# Substitutions in a nanobody against a Rhodobacterales PIN domain protein

An arginine, with its long side chain and positively charged tip, sits on a strand of the target, a PIN domain-containing protein from Rhodobacterales. Nearby helices and loops make up the rest of the site considered here.

Target sequence: MKAVLDACVLYPTVLREILQGAAAAGLYDPVFSERILREWVLATAKLGADAPATAVGEAATLRAAFPRALTRERPEIEARLLLPDPNDVHVLATAIASGADAIVTFNAQDFPGHVLAAEGIARKPEILFRPPDEGL

Starting nanobody: EVQLQESGGGLVQAGGSLRLSCAASGRTFSIVEIGWFRQAPGKEREFVAEIFKNGVTTYYADSVKGRFTISRDNAKNTVYLQMNSLKPEDTAVYYCAALEWGAKGFNYWGQGTQVTVSS

Modelled complex:
């Protein structure tokens, strides 16, 4: 299974390490773009002045560990997509360009089911976690 | 398995209103979205509206925004489509559909209910 990692699942250190460990164990094939990594790094600025520099190093480690995961940004794909927040379009475009099966994100509502269904892409909160038997 | 039953279709004059219902039964715990689609004769089925299990997050096709409202009643396990200011272009068979967690598409469908809007 190939899955795009949204910046929101890379930002928390514990979750990122779990997702990295699962990928290293061969449980799934991770996908990301430079823009996803940049969004993660920029989000750490609120943690302190040195946090983005640390995140740059962590992103470099992630790239080095999974060289096949890096997918080129595709503005031509982005141009045809419509999502509730235009700033999420690049994540979906990365999934389409890489032939990903899923997007791993905390916010399923950012990627409406009718849009993802047209592209044959599932949503998953985490590749290792299933939803509870009862609702959201 | 999940079963979906639509009701509330019928004939209405342009400018009128209808309320469609979609009752869900069976193993519904894995359903994360329920939506409405429609198909006019000779046309492809098109998206109308969807609602997430949280009952708050909704999306609409541009052609129905401001006229249609989707809602859900968790106690009855039922989703509603309130259709106001109906136009002849809204004439179609309306289908309820459910999306299961982790599915690549809406994988449960109702049998459809006819909505006809006369001039």
């Amino acid at each position: 299974m190939k899955a795009v990692l949204d910046a929101c699942v890379l930002y928390p250190t514990v979750l990122r390490e779990i997702l990295q460990g699962a990928a290293a164990a061969g449980l799934y094939d991770p996908v990301f773009s430079e823009r996803i990594l940049r969004e993660w790094v920029l989000a750490t600025a609120k943690l302190g002045a040195d946090a983005p520099a640390t995140a740059v190093g962590e992103a470099a480690t992630l790239r080095a560990a999974f060289p096949r995961a890096l997918t080129r940004e595709r503005p031509e794909i982005e141009a045809r997509l419509l999502l509730p927040d235009p700033n999420d379009v690049h994540v979906l475009a990365t999934a389409i360009a890489s032939g990903a099966d899923a997007i791993v994100t905390f916010n399923a509502q950012d990627f409406p089911g009718h849009v993802l269904a047209a592209e044959g892409i599932a949503r998953k909160p985490e590749i290792l976690f299933r939803p509870p038997d009862e609702g959201l | 398995e999940v079963q979906l039953q639509e009701s509330g279709g019928g004939l209405v004059q342009a400018g009128g209103s209808l309320r469609l219902s979609c009752a869900a039964s069976g193993r519904t715990f894995s359903i994360v979205e329920i939506g409405w689609f429609r198909q006019a004769p000779g046309k492809e089925r098109e998206f109308v509206a969807e609602i997430f299990k949280n009952g708050v997050t909704t999306y609409y096709a541009d052609s129905v925004k401001g006229r249609f409202t989707i809602s859900r009643d968790n106690a009855k396990n039922t989703v509603y489509l309130q259709m106001n200011s109906l136009k002849p272009e809204d004439t179609a068979v309306y289908y309820c559909a459910a999306l299961e967690w982790g599915a690549k598409g809406f994988n449960y469908w109702g049998q459809g209910t006819q909505v006809t809007v006369s001039s």

Every structure and effect on binding below is a computed estimate, plausible perhaps, but never measured. Residues are numbered sequentially along each chain, without an antibody numbering scheme. Each round was built on, and compared with, the working design, meaning the best one up to that point.

1. Three substitutions in the binder's CDR2, F52->L, T57->I and Y59->G, gave a predicted loss. They removed two aromatic rings and a threonine hydroxyl, but neither the starting design nor the variant could be placed reliably on the target, so contacts offered no explanation. The starting sequence remained the working design.

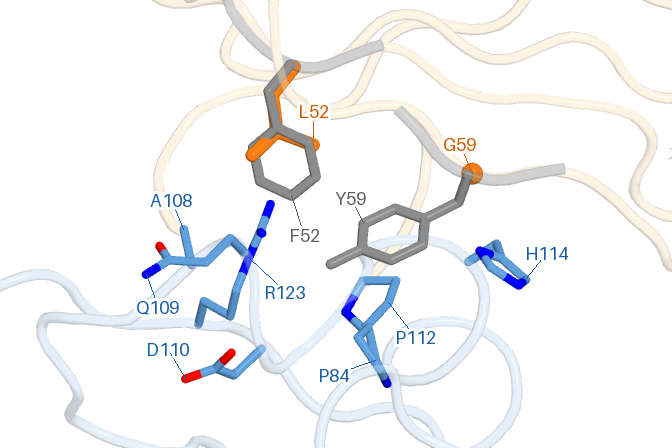
F52->L and Y59->G, with old side chains in gray, new ones in orange, and target residues including P84, Q109, H114 and R123 in blue. These views use one predicted model apiece and draw its polar contacts as dashes; the discussion ignores those that don't recur across predictions.

2. In CDR3, A103->D, K104->P and N107->D were together predicted to impair binding. They made the loop more negative and introduced a proline, which restricts the backbone. The binding mode stayed uncertain, no single substitution could be blamed, and all three were dropped.

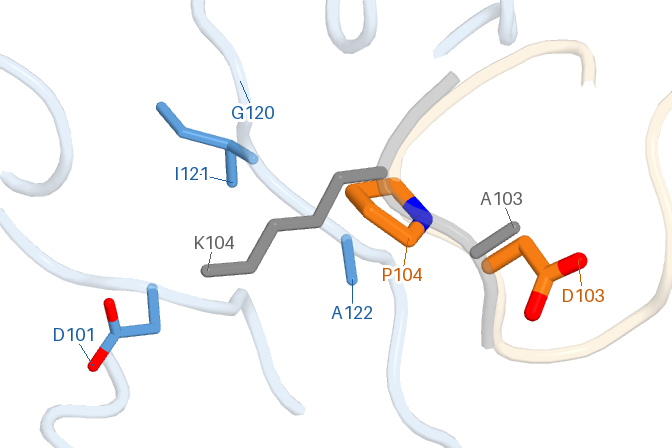
K104->P and A103->D beside target D101, G120, I121 and A122.

3. G105->I, alone in CDR3, brought a predicted loss and was discarded. Glycine permits backbone shapes that a branched residue disfavors, so the loop may have needed that freedom, although there was no dependable model of the complex to check this against.

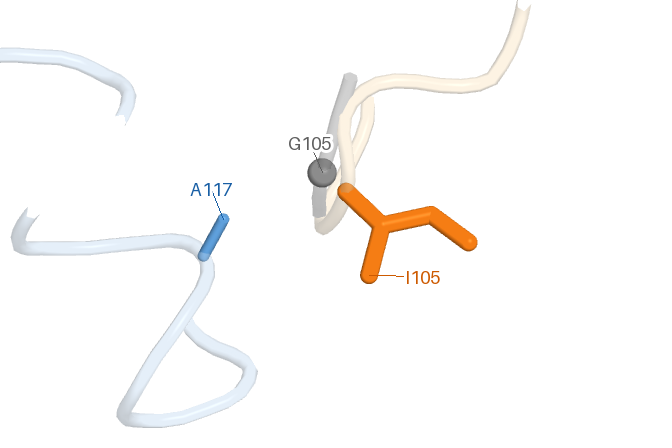
G105->I shown with target A117.

4. The CDR3 substitution K104->Y was predicted to impair binding. A flexible, positively charged side chain gave way to a neutral aromatic one. With the nanobody's placement still unresolved, the loss could not be traced to a contact, and the lysine stayed.

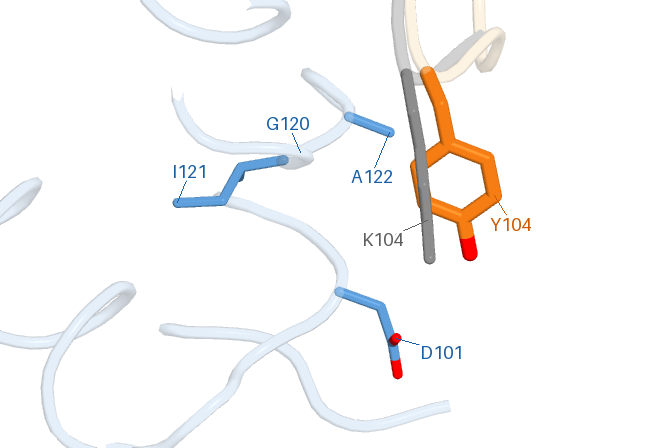
K104->Y near target D101, G120, I121 and A122.

5. V32->S in CDR1 produced a predicted gain. For the first time the nanobody took up a well-defined position, in which S32 formed a hydrogen bond to target R123, the strand arginine. Valine's side chain cannot accept a hydrogen bond, so a small hydroxyl probably made a better neighbor for that charged group. This variant became the working design.

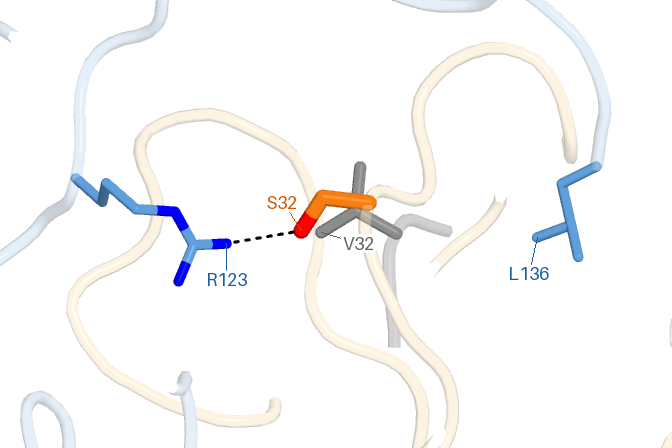
V32->S with target R123 and L136.

6. Combining F29->Q in CDR1, E50->D in CDR2 and F106->L in CDR3 led to a large predicted loss. In the working design, binder E50 hydrogen bonded to the backbone of target G113 and to target H114, and also lay against that histidine. Binder F106 rested on the same two residues, while F29 had no consistent partner on the target. The variant had no clear binding mode and was rejected. The contacts cast suspicion on positions 50 and 106, but this round could not separate them.

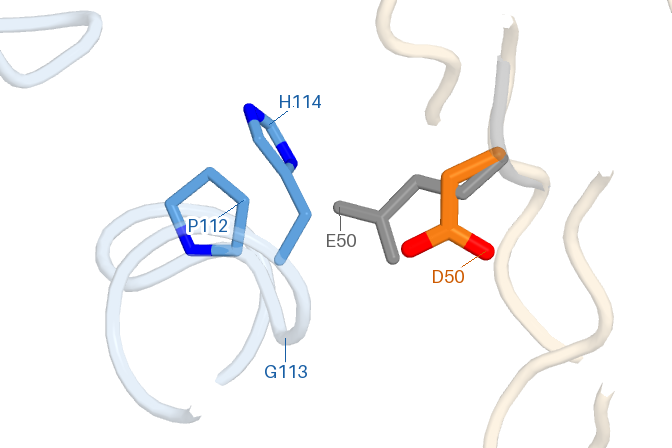
E50->D, with the variant overlaid on the earlier design's pose, beside target P112, G113 and H114.

7. E50->D by itself was predicted to impair binding severely. The nanobody again lost its defined placement, so this substitution was enough to cause a loss like the previous one, though that did not clear the other two. Aspartate keeps the charge but is one methylene shorter, which suggests that reaching target G113 and H114 took the full length of glutamate. E50 was retained.

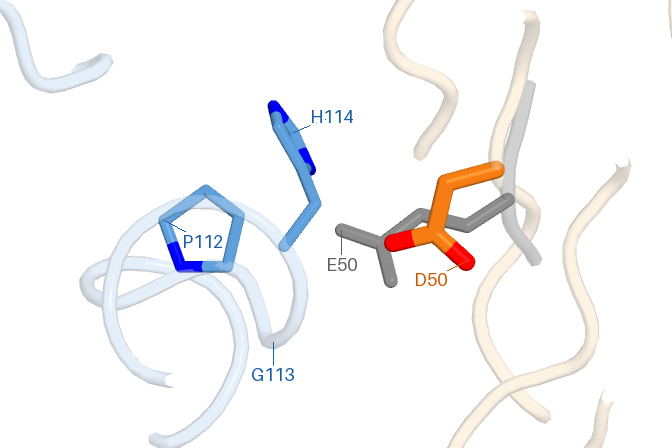
E50->D next to target P112, G113 and H114.

8. A predicted gain followed W101->L in the binder's CDR3. The tryptophan had leaned on target A108 and P125, whereas the leucine kept only P125. Losing a contact does not explain an improvement; perhaps the smaller hydrophobic side chain was easier to accommodate beside the proline. L101 was carried forward with S32.

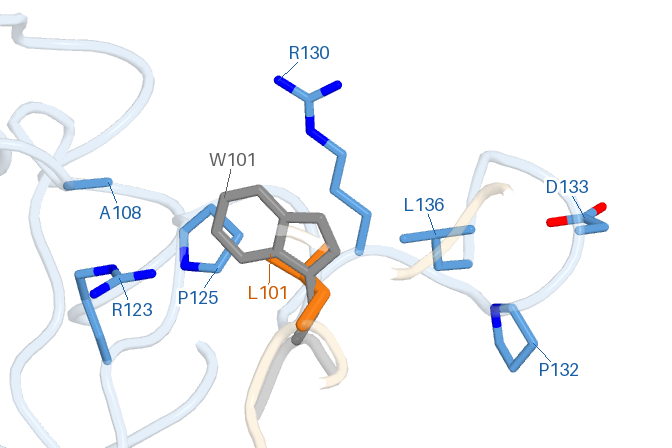
W101->L among target residues including A108, R123 and P125.

9. T57->S in CDR2, with L99->Y and G102->W in CDR3, gave a large predicted loss. Binder S57 still touched target Q109 but lacked the threonine's hydrogen bond to it. Y99 pressed against target G113 and R123, which leucine had only grazed, and W102 lay on target I127 and L128, where glycine had lightly brushed A122, R123, K124 and L128. Elsewhere, binder E50 gained a hydrogen bond to the backbone of target H114, while binder Y59 and K104 lost their packing against target H114 and G120, respectively. The added bulk may have made new contacts at the expense of existing ones. None of the three was kept.

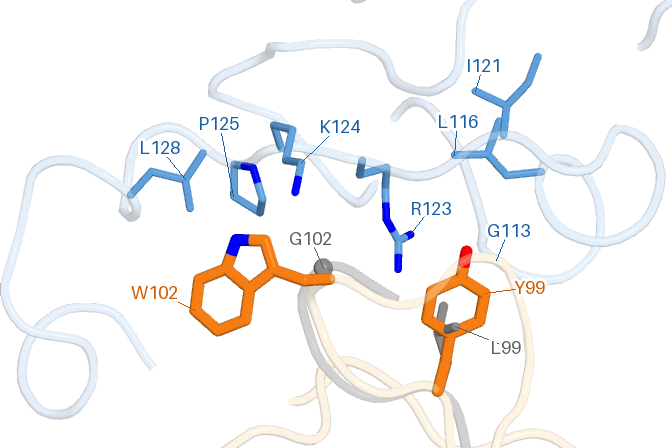
G102->W and L99->Y with target residues including G113, R123, K124 and L128.

10. Y59->F in CDR2 was predicted to improve binding. The ring stayed against target P84, P112 and H114, but without its hydroxyl it gave up a hydrogen bond to the backbone of target Q109. Binder T57 also stopped packing against Q109, while binder E50 gained a hydrogen bond to the backbone of target H114. The ring therefore seemed to matter more than the hydroxyl, whose removal may have let CDR2 settle differently around the histidine. F59 entered the working design.

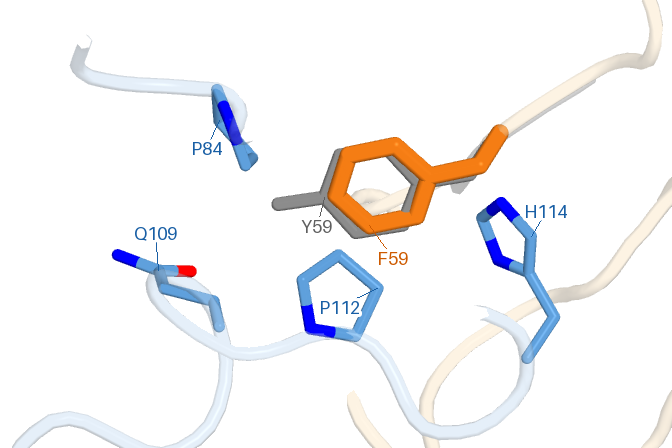
Y59->F beside target P84, Q109, P112 and H114.

11. S32->D in CDR1, the reversal F59->Y in CDR2 and N107->D in CDR3 together yielded a predicted gain. At binder position 32, the hydrogen bond to target R123 became a salt bridge. Y59 recovered its bond to the backbone of target Q109 and kept P84 and P112, but left H114. Position 107 made no lasting contact before or after. Binder F106 exchanged target H114 for A117, and binder K104 came away from target A122. The salt bridge was the likeliest source of the gain, although it was not tested alone. All three substitutions were carried forward.

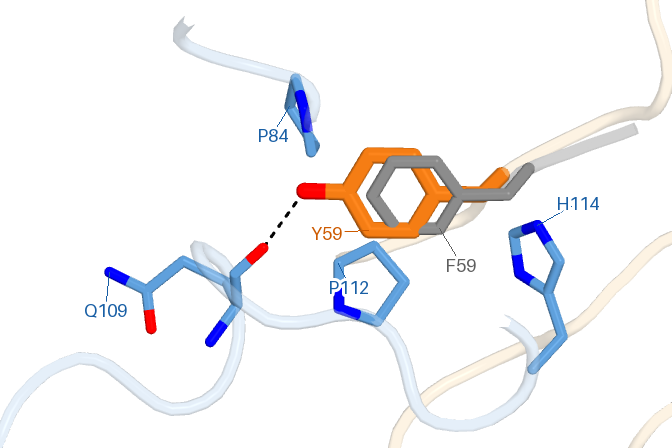
F59->Y beside target P84, Q109, P112 and H114.

12. With D32->N in CDR1 came a large predicted loss. Asparagine is close to aspartate in size and shape but has no charge, and the salt bridge with target R123 dwindled to a glancing contact. Renewed packing of binder K104 on target A122, and of binder F106 on target H114, did not compensate. So close a comparison pointed to the negative charge as the useful feature, and D32 stayed.

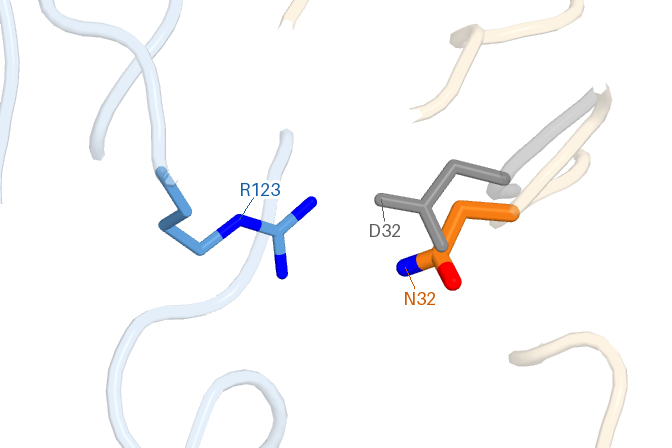
D32->N shown with target R123.

13. E33->H, at the next CDR1 position, was predicted to impair binding greatly. The glutamate had linked two parts of the target, through a hydrogen bond to the G113 backbone and a salt bridge with R123. Histidine merely rested against G113. Binder F52 also lost its packing on target Q109 and R123, while binder E50 and L99 picked up target G113 and binder Y59 picked up target H114. Extra packing was apparently a poor replacement for a second acid at the arginine, and E33 was retained.

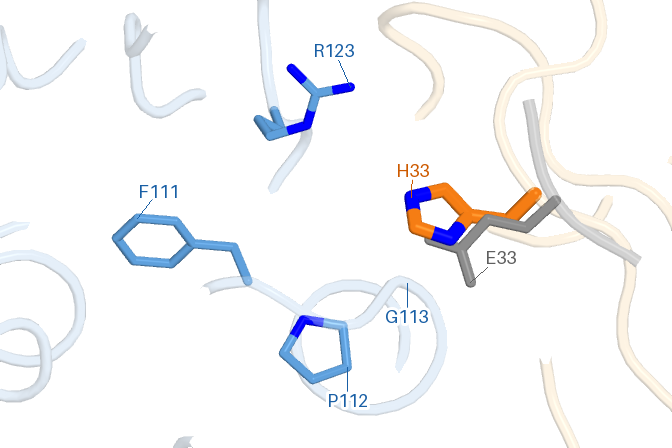
E33->H near target F111, P112, G113 and R123.

14. D32->Y in CDR1, joined by A103->F and G105->L in CDR3, resulted in a large predicted loss. Beforehand, binder D32 had paired with target R123, A103 had skimmed target I121 and A122, and G105 had just reached target A117. Afterward the nanobody could not be positioned with confidence. Removing the charge might have been enough, as round 12 suggested, and crowding at the two small CDR3 positions may have added to it. The set was discarded.

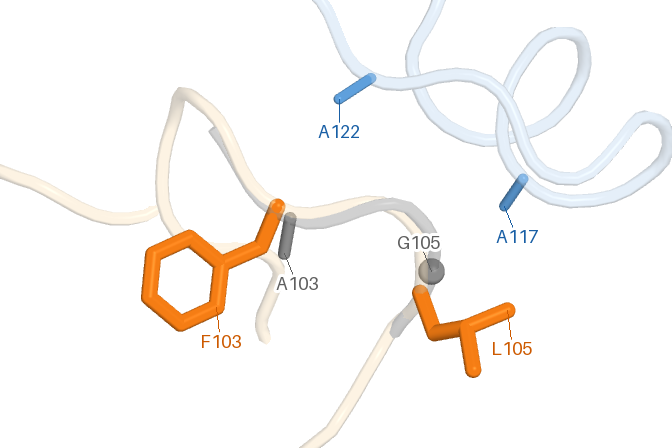
A103->F and G105->L with target A117 and A122.

15. For K104->M in CDR3, the predicted loss was large. The lysine had lain along target D101 and G120 and formed a salt bridge with that aspartate. Methionine offers a similarly long, flexible chain without the charge, and the variant had no settled binding mode. This implied that the positive tip mattered, and K104 remained in the working design.

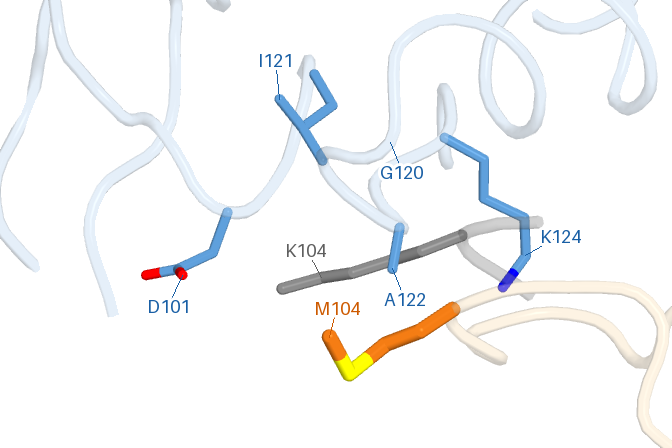
K104->M beside target D101, G120, I121, A122 and K124.

16. The CDR3 substitutions G102->Y, K104->F and G105->S were predicted to impair binding sharply. The two binder glycines had made only faint contact, G102 with the target strand from A122 to K124 and G105 with target A117, while binder K104 had supplied the salt bridge to target D101. No reliable complex emerged for the variant, which was dropped. Lost charge, added bulk and reduced loop flexibility were all possible causes.

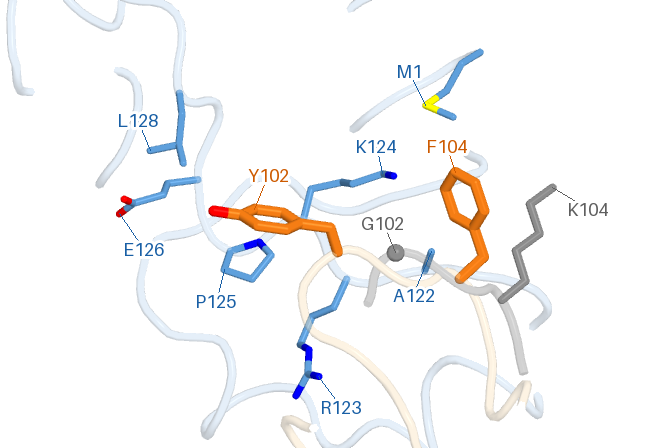
K104->F and G102->Y with target residues including A122, R123, K124 and P125.

17. E50->M in CDR2 caused a large predicted loss. The glutamate had hydrogen bonded to the backbones of target G113 and H114, with further bonding and packing to the histidine itself, whereas methionine found no stable partner. Binder Y59 and F106 gained packing on target H114, and binder L99 on target G113, but binder F52 lost target R123. Taken with round 7, this suggested that the position needed both a carboxylate and the length to deliver it. E50 was kept.

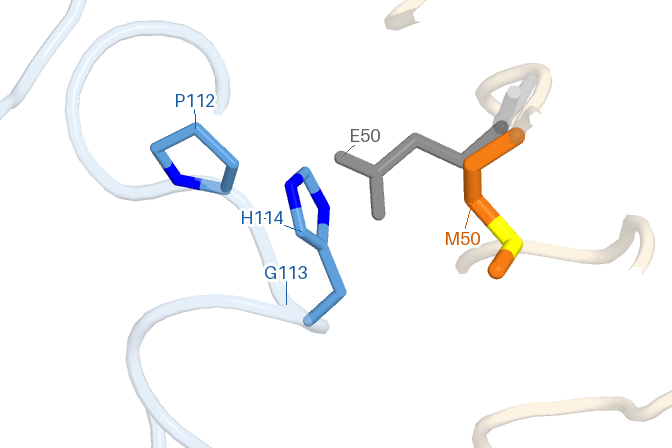
E50->M next to target P112, G113 and H114.

18. K104->N in CDR3 was predicted to impair binding. The asparagine stayed on target G120 and added I121 and A122, but lost both the packing and the salt bridge with target D101. The loss was milder than with methionine, possibly because a polar side chain suited the spot better, but the new contacts did not appear to replace the charge pair. The working design was unchanged.

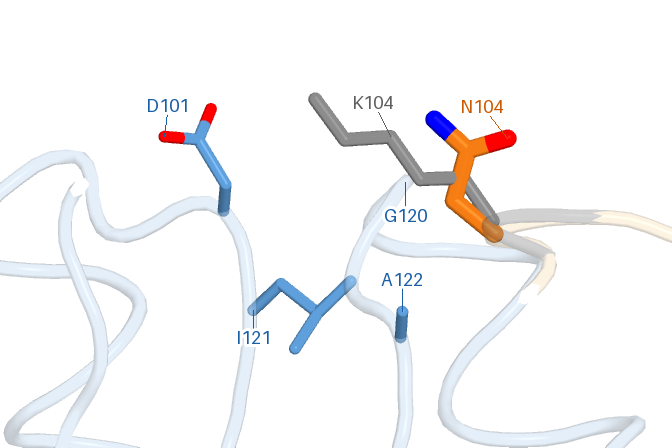
K104->N near target D101, G120, I121 and A122.

The best design overall came from round 11 and represented a large predicted gain over the start, with a confidently modelled interface. Its net substitutions were V32->D, W101->L and N107->D, since position 59 had returned to tyrosine.

Final nanobody: EVQLQESGGGLVQAGGSLRLSCAASGRTFSIDEIGWFRQAPGKEREFVAEIFKNGVTTYYADSVKGRFTISRDNAKNTVYLQMNSLKPEDTAVYYCAALELGAKGFDYWGQGTQVTVSS

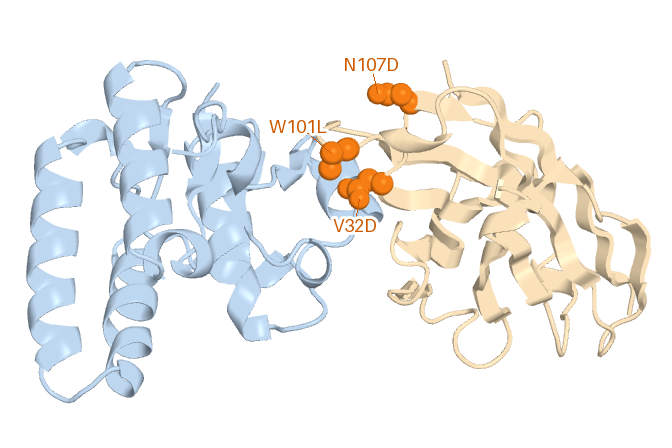
The whole final complex, with the target in pale blue, the binder in pale orange, and side chains that differ from the start as orange spheres.

The predictions favored a binder that met this target with well-placed charges. In CDR1, acidic side chains at 32 and 33 both paired with target R123. In CDR2, glutamate at 50 reached target G113 and H114, and neither a shorter acid nor methionine could stand in for it. In CDR3, lysine at 104 paired with target D101, and every variant that replaced it gave a predicted loss.

Aromatic side chains supplied the surrounding modelled contacts: binder framework residue F47 on target H114, F52 on target A108, Q109 and R123, Y59 on target P84 and P112, and F106 on target G113 and A117. Only position 59 was varied alone, and there phenylalanine was favored in the direct comparison, although the best design carried tyrosine. Leucine was preferred to tryptophan at binder position 101, while D107 had no demonstrated role.

The predictions argued against removing any of the four interface charges, even in exchange for more packing. They also leaned toward keeping binder positions 102, 103 and 105 small, though only 105 was tested by itself. The favored binder offered acids to the target's arginine and histidine, a lysine to its aspartate, and aromatic rings around them, with little added bulk in CDR3.